Side-chain replacements in a nanobody modeled against a DUF3848 protein

The target is a DUF3848 domain-containing protein from Agathobacter rectalis.

Target sequence: MDENVIEIKKQVRKVIELLEQRIILEPNRPILKTLYDRYMKAEEIISSNEDISKIMISGGCRAYLDAFSDYMNPLLGEMDKAEKMLSNLKK

Starting nanobody, numbered sequentially along the chain: QVQLVESGGGLVQAGGSLRLSCAASGRTSNIKAIGWFRQAPGKEREIVGAILSSDGSTYYADSVRGRVTISRDYAQNTVYLQMNSLKPEDTAVYYCAAVVRVRGGSNDPLALYQYWGQGTQVTVSS

Predicted complex (target, then binder):
Amino acid sequence: MDENVIEIKKQVRKVIELLEQRIILEPNRPILKTLYDRYMKAEEIISSNEDISKIMISGGCRAYLDAFSDYMNPLLGEMDKAEKMLSNLKK
Amino acid sequence: QVQLVESGGGLVQAGGSLRLSCAASGRTSNIKAIGWFRQAPGKEREIVGAILSSDGSTYYADSVRGRVTISRDYAQNTVYLQMNSLKPEDTAVYYCAAVVRVRGGSNDPLALYQYWGQGTQVTVSS
């Protein structure tokens, strides 16, 4: 497995773990489940060696900021890293 | 395979306080969160609050915010629900429940929880 693919898989898993915590703490915020489903699908695509162009995590940081104002939240930072890693792999 | 047992329920007068305990056993290292729920007669089961295993962060439902506190005794694998300023409408069976795996696709808080205790009765008289 390519080292860059290994690294984005790790980053995606890290985001999933943070999303799990946020879903438990904020069960009435549907955007968190939407982001979770996107990242779970991303992990599946990576683990199955599917075409990474099918990964749909881009725009997650924007969607988060449309719903929340906690700019310093670690979830936002980790999603930003994942989106940048994906952008680099697509090029 | 997680087992949960609630205790501490009973009869209390309005304005009083009560502490419920949730003792966890089995594969407790797999628990991501413990939640407290209640079900009053003729009503649907509803979340009261939750505590994360990872850092002890808590969530409280609006109906109880400011009157309840969830805390954890790490040494005994026990989670507490401290209830203050109790009202007759707090009368219910109280359940603790555990999350071991989060699943997407549902907005129902009950669907997050895989393991449930048998419940403990709390009765608040006026």

All structures here are computed models of target and binder, and every binding outcome is a prediction drawn from them, not a measurement.

The first mutant, Val102Trp in the binder's CDR3, is predicted to destabilize the complex. In the starting template, Val102 lies against target Glu20, Ile23, Ile24 and Tyr36, and its backbone hydrogen-bonds to Tyr36. The mutant cannot be placed reliably, perhaps because the fused rings of tryptophan are too bulky for this patch.

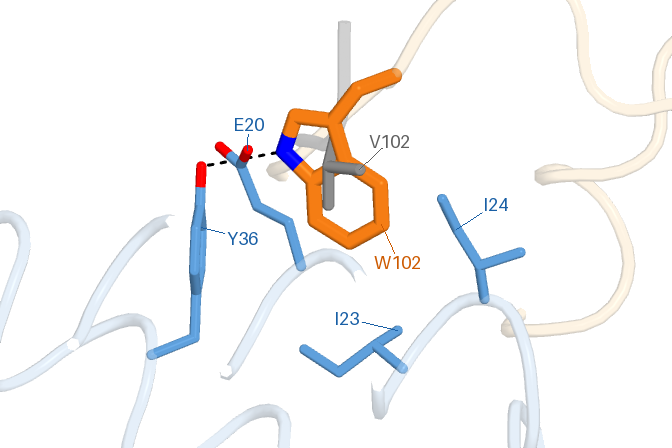
Val102Trp beside target Glu20, Ile23, Ile24 and Tyr36, with the old side chain gray, the new one orange and target residues blue. In every panel, a dashed line is a polar contact in that particular model; a bond that most other predictions lack is treated as absent in the text.

Ala33Asp, in CDR1, brings a large predicted loss. Ala33 rests on target Ile24, whereas the mutant has no dependable binding position. A carboxylate is probably costly to bury against isoleucine, especially near the target's acidic Glu20.

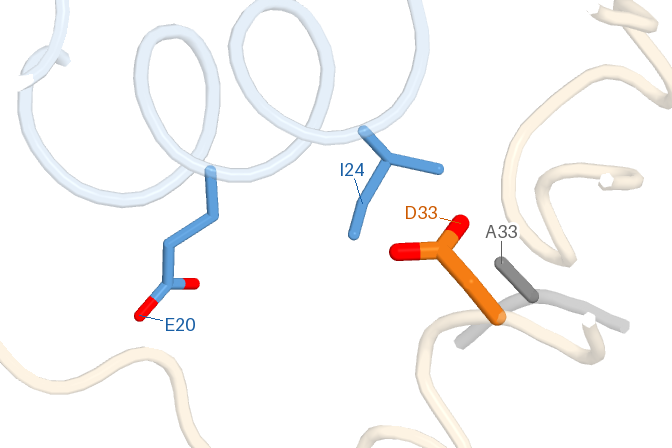
Ala33Asp with target Glu20 and Ile24.

In CDR2, Leu52Gln is predicted to be strongly deleterious. Leu52 covers target Gln21, Ile24 and Leu25, and with glutamine the placement becomes uncertain. A polar amide is likely a poor partner for this largely nonpolar helical surface.

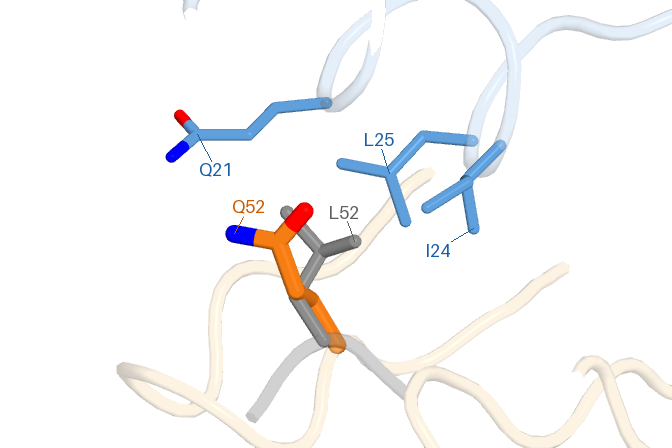
Leu52Gln with target Gln21, Ile24 and Leu25.

Val102Arg is predicted to destabilize the complex greatly, and yields no trustworthy arrangement. Although arginine could in principle pair with target Glu20, the cost of placing a charge against Ile23, Ile24 and Tyr36 presumably dominates.

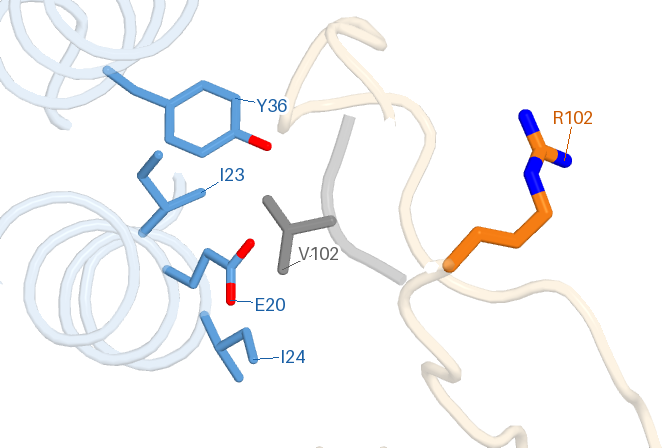
Val102Arg, laid onto the template's pose, with target Glu20, Ile23, Ile24 and Tyr36.

The CDR2 replacement Ser57Arg gives a predicted gain. Serine contacts only target Leu25; arginine keeps that contact and adds a hydrogen bond to Gln21. Its length seems to let it lie along a nonpolar neighbor while its tip reaches a polar one. This mutant becomes the template.

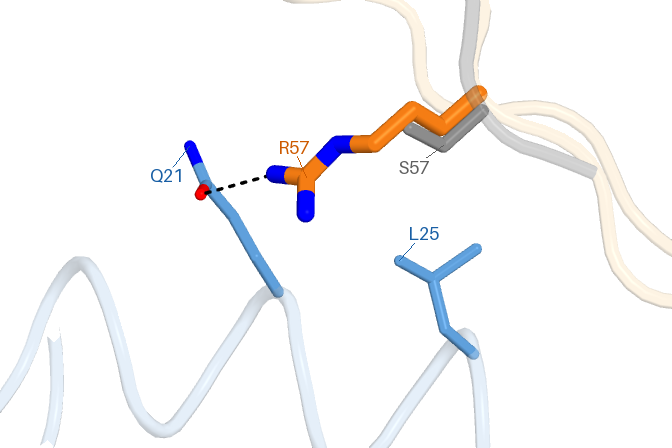
Ser57Arg with target Gln21 and Leu25.

Lys32Arg, in CDR1, is predicted to be neutral. Lysine forms a salt bridge with target Glu20, and arginine bridges to both Glu17 and Glu20. The extra pairing brings no evident benefit, possibly because either positive side chain is sufficient here. The template keeps lysine.

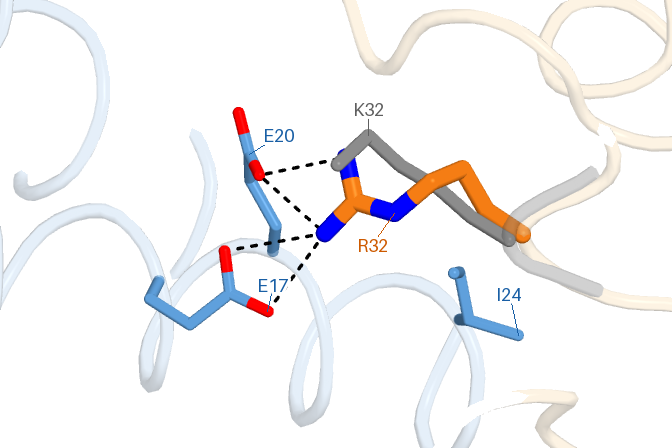
Lys32Arg with target Glu17, Glu20 and Ile24.

Gly105Lys, in CDR3, leaves predicted binding essentially unchanged. Glycine only grazes target Asp37, and lysine only grazes Lys33. The position appears peripheral, and the replacement is not retained.

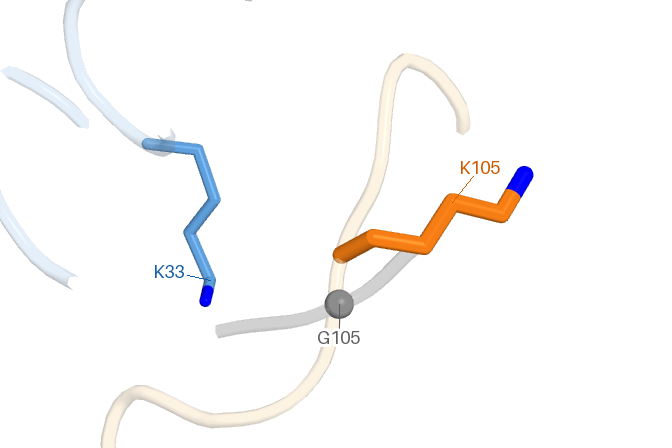
Gly105Lys with target Lys33.

The combination of Lys32Arg, Val102Phe and Pro109Ile is predicted to stabilize the complex. Arg32 keeps the salt bridge to target Glu20 and also lies against that residue. Phe102 meets the same four residues as valine, without the backbone hydrogen bond to Tyr36, and Ile109 in CDR3 takes over the contact with target Pro27. Elsewhere, binder Ser106 loses its backbone hydrogen bond to Lys33, while Asn107 and Leu112 part from Pro30 and Ile23. A single aromatic ring may fill the patch at 102 well, but neither CDR3 replacement is tested alone, so the credit belongs to the set. All three enter the template.

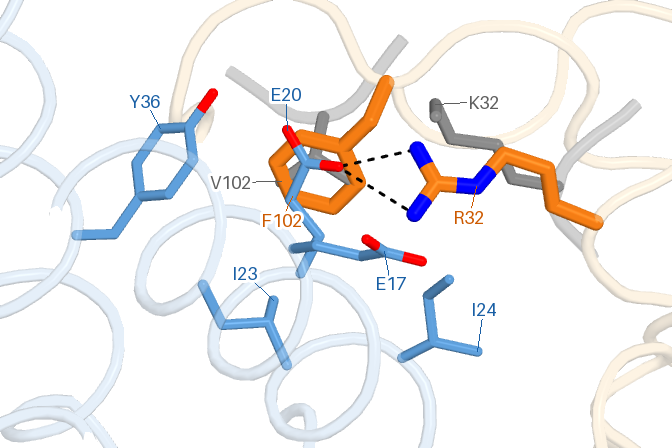
Val102Phe and Lys32Arg with target Glu17, Glu20, Ile23, Ile24 and Tyr36.

A large predicted loss follows Arg57Glu. Glutamate still touches target Leu25, but the hydrogen bond to Gln21 is gone. Binder Ala33 and Leu52 also leave Ile24, which Val99 now meets, and binder Tyr59 shifts from Pro27 to Glu26. The reversed charge may be unsettling the wider interface on this glutamate-rich stretch of the target.

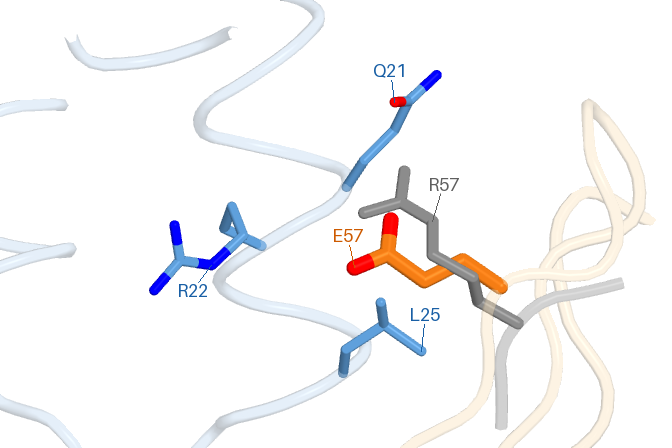
Arg57Glu with target Gln21, Arg22 and Leu25.

Together, Tyr59Leu, Gly104Ser and Gly105Gln are predicted to be highly deleterious. In the template, Tyr59 of CDR2 lies on target Leu25 and Pro27, while the CDR3 glycines brush Tyr36 and Lys33. The mutant has no convincing placement. Altered packing at 59 or a stiffer loop could be responsible, and the two cannot be separated.

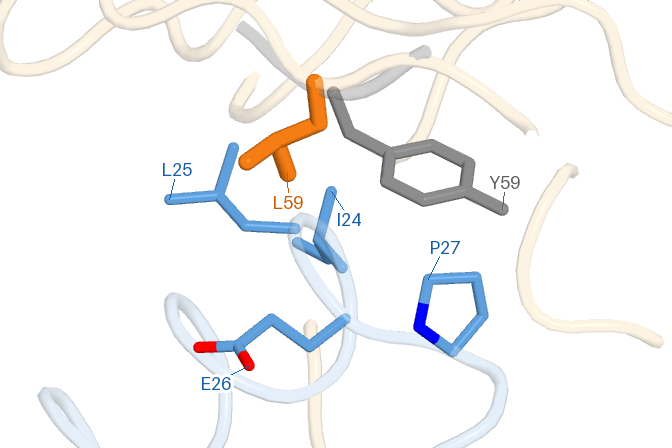
Tyr59Leu, laid onto the template's pose, with target Ile24, Leu25, Glu26 and Pro27.

The mutant carrying Leu52Met, Arg57Val and Ile109Phe shows a predicted loss. Met52 and Phe109 preserve their predecessors' contacts, but Val57 forfeits the hydrogen bond to target Gln21 and scarcely reaches Leu25. Binder Ile47 gains Pro27 as Tyr59 moves from it to Glu26, and Val99 replaces Ala33 against Ile24. The shorter residue at 57 is a plausible cause, though it is not isolated.

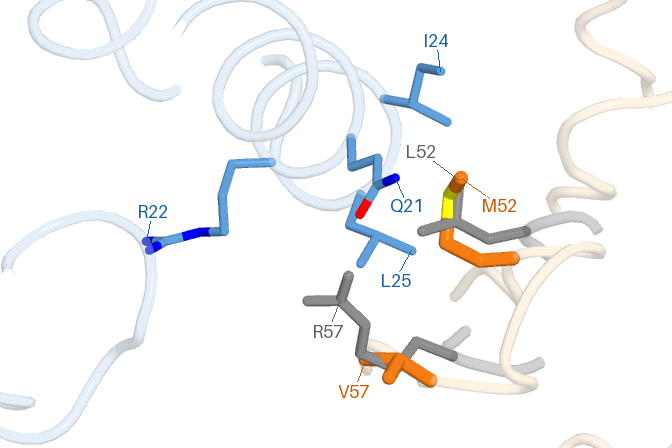
Leu52Met and Arg57Val with target Gln21, Arg22, Ile24 and Leu25.

Arg57Leu with Val99Arg and Ile109Met is predicted to destabilize the complex severely. The mutant's position is too uncertain for its contacts to be read. Leucine cannot donate the hydrogen bond to target Gln21, and a charge at CDR3 position 99, where valine sits just beside Ile24, may add to the penalty.

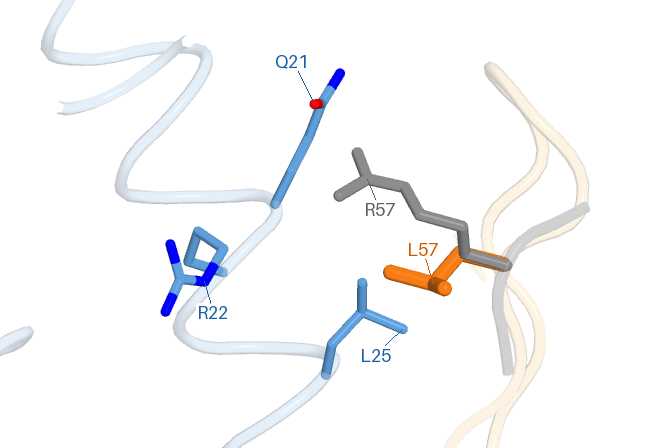
Arg57Leu, laid onto the template's pose, with target Gln21, Arg22 and Leu25.

For Leu52Tyr, Tyr59Met and Gly105Gln, the predicted loss is large. These replacements alter both the cover over target Gln21, Ile24, Leu25 and Pro27 and the loop near Lys33, and no reliable complex emerges. Tyrosine may crowd the space that Leu52 fills, but the other two could also contribute.

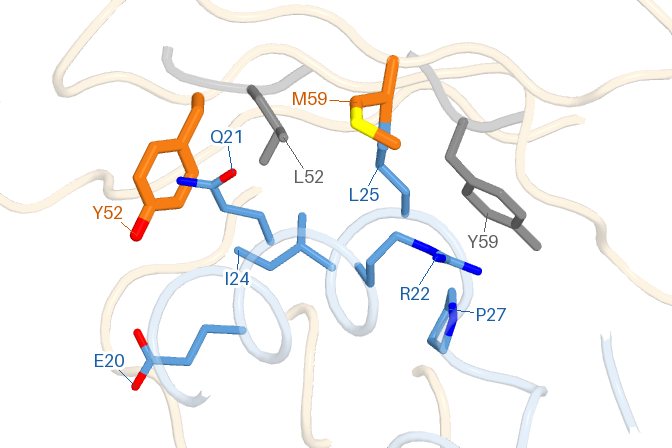
Leu52Tyr and Tyr59Met with target Glu20, Gln21, Arg22, Ile23 and Leu25's neighbors omitted.

Combining Arg32Leu, Gly104Leu and Asn107Gly is predicted to be deleterious. Leu104 makes new contacts with target Ile23, Lys33 and Tyr36, and Gly107, like asparagine, only skims Lys33. Leu32, however, gives up the salt bridge to Glu20 and finds no lasting partner, and binder Ala33 leaves Ile24. The added packing apparently fails to offset what is lost in CDR1.

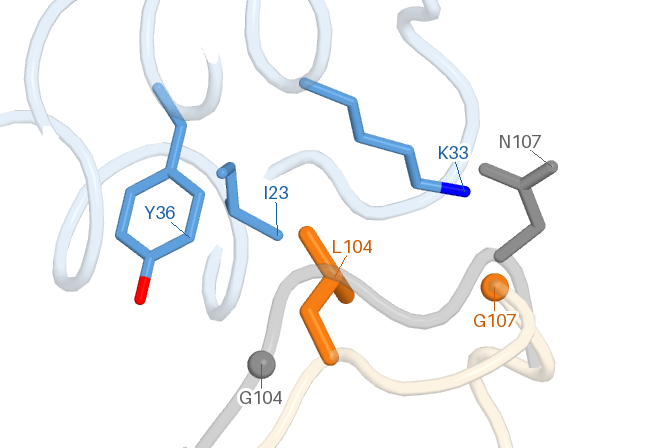
Gly104Leu and Asn107Gly with target Ile23, Lys33 and Tyr36.

Ala50Ile, in CDR2, is predicted to have a neutral effect. Isoleucine turns a marginal contact with target Ile24 into a full one, but binder Ala33 loses its own contact there. One nonpolar contact seems simply to be exchanged for another, and the template keeps Ala50.

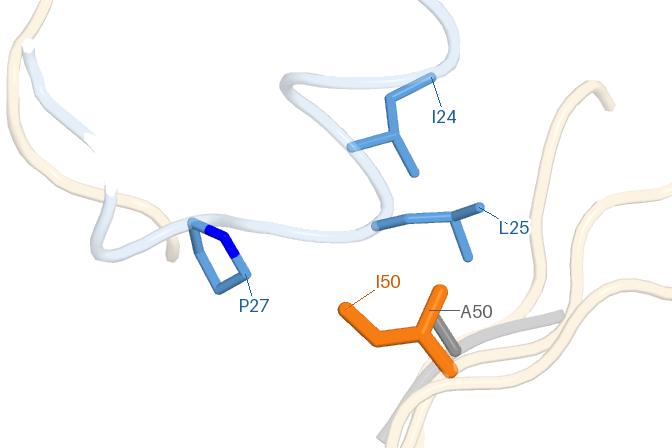
Ala50Ile with target Ile24, Leu25 and Pro27.

Tyr59Ser is predicted to be beneficial. Serine gives up the ring's contact with target Pro27, but stays against Leu25 and forms a hydrogen bond to its backbone. The short side chain probably puts a hydroxyl at the right distance from the main chain, an interaction unavailable to leucine or methionine. Ser59 joins the template.

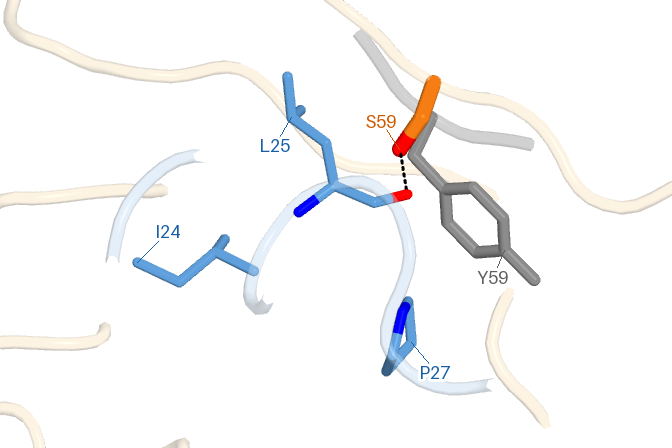
Tyr59Ser with target Ile24, Leu25 and Pro27.

Arg32Glu results in a predicted loss. In the current template, Arg32 forms salt bridges with target Glu17 and Glu20, whereas glutamate holds no persistent contact. Lost ion pairs and repulsion between like charges are the likely explanation, and arginine stays.

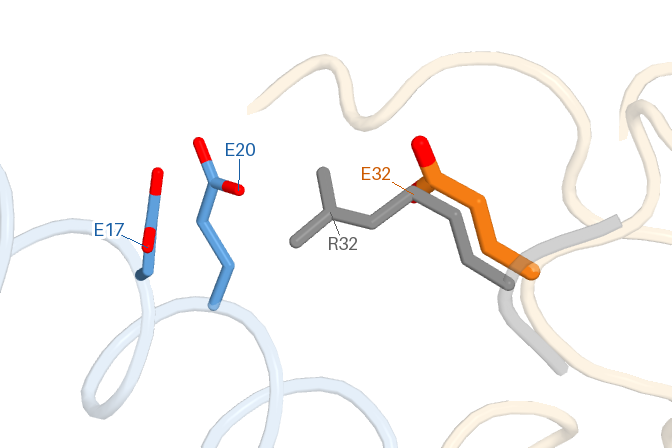
Arg32Glu with target Glu17 and Glu20.

The best design overall carries Lys32Arg, Ser57Arg, Tyr59Ser, Val102Phe and Pro109Ile. Its interface is modeled with confidence and represents a large predicted gain over the starting nanobody.

Final sequence: QVQLVESGGGLVQAGGSLRLSCAASGRTSNIRAIGWFRQAPGKEREIVGAILSSDGRTSYADSVRGRVTISRDYAQNTVYLQMNSLKPEDTAVYYCAAVVRFRGGSNDILALYQYWGQGTQVTVSS

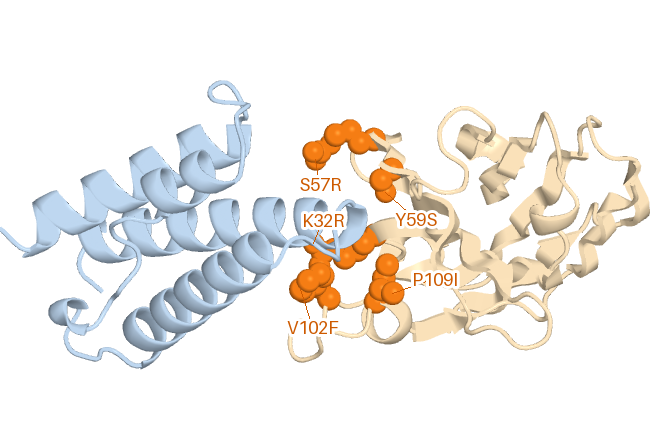
The final complex, with the target pale blue, the binder pale orange and the side chains that differ from the start as orange spheres.

The predictions favor a binder that covers the target's Ile23, Ile24, Leu25 and Tyr36 with well-fitted nonpolar side chains. Alanine at binder position 33 and leucine at 52 serve this purpose, as does valine or phenylalanine at 102. Phe102 and Ile109, which rests on target Pro27, are supported only as part of a combination.

Around this core, the models favor a positive residue at binder position 32 facing target Glu20 and Glu17, arginine at 57 reaching Gln21, and serine at 59 bonding to the backbone of Leu25. In the final model, binder Ser54 also hydrogen-bonds to Gln21, and the backbone of Gly104 to Lys33, although neither bond is tested alone.

The predictions argue against aspartate at 33, glutamine at 52, tryptophan or arginine at 102, and glutamate at 32 or 57. Nonpolar residues at 32 and 57 also fare poorly, though only combinations test them. Extra bulk at 50 or a positive charge at 105 brings no predicted advantage.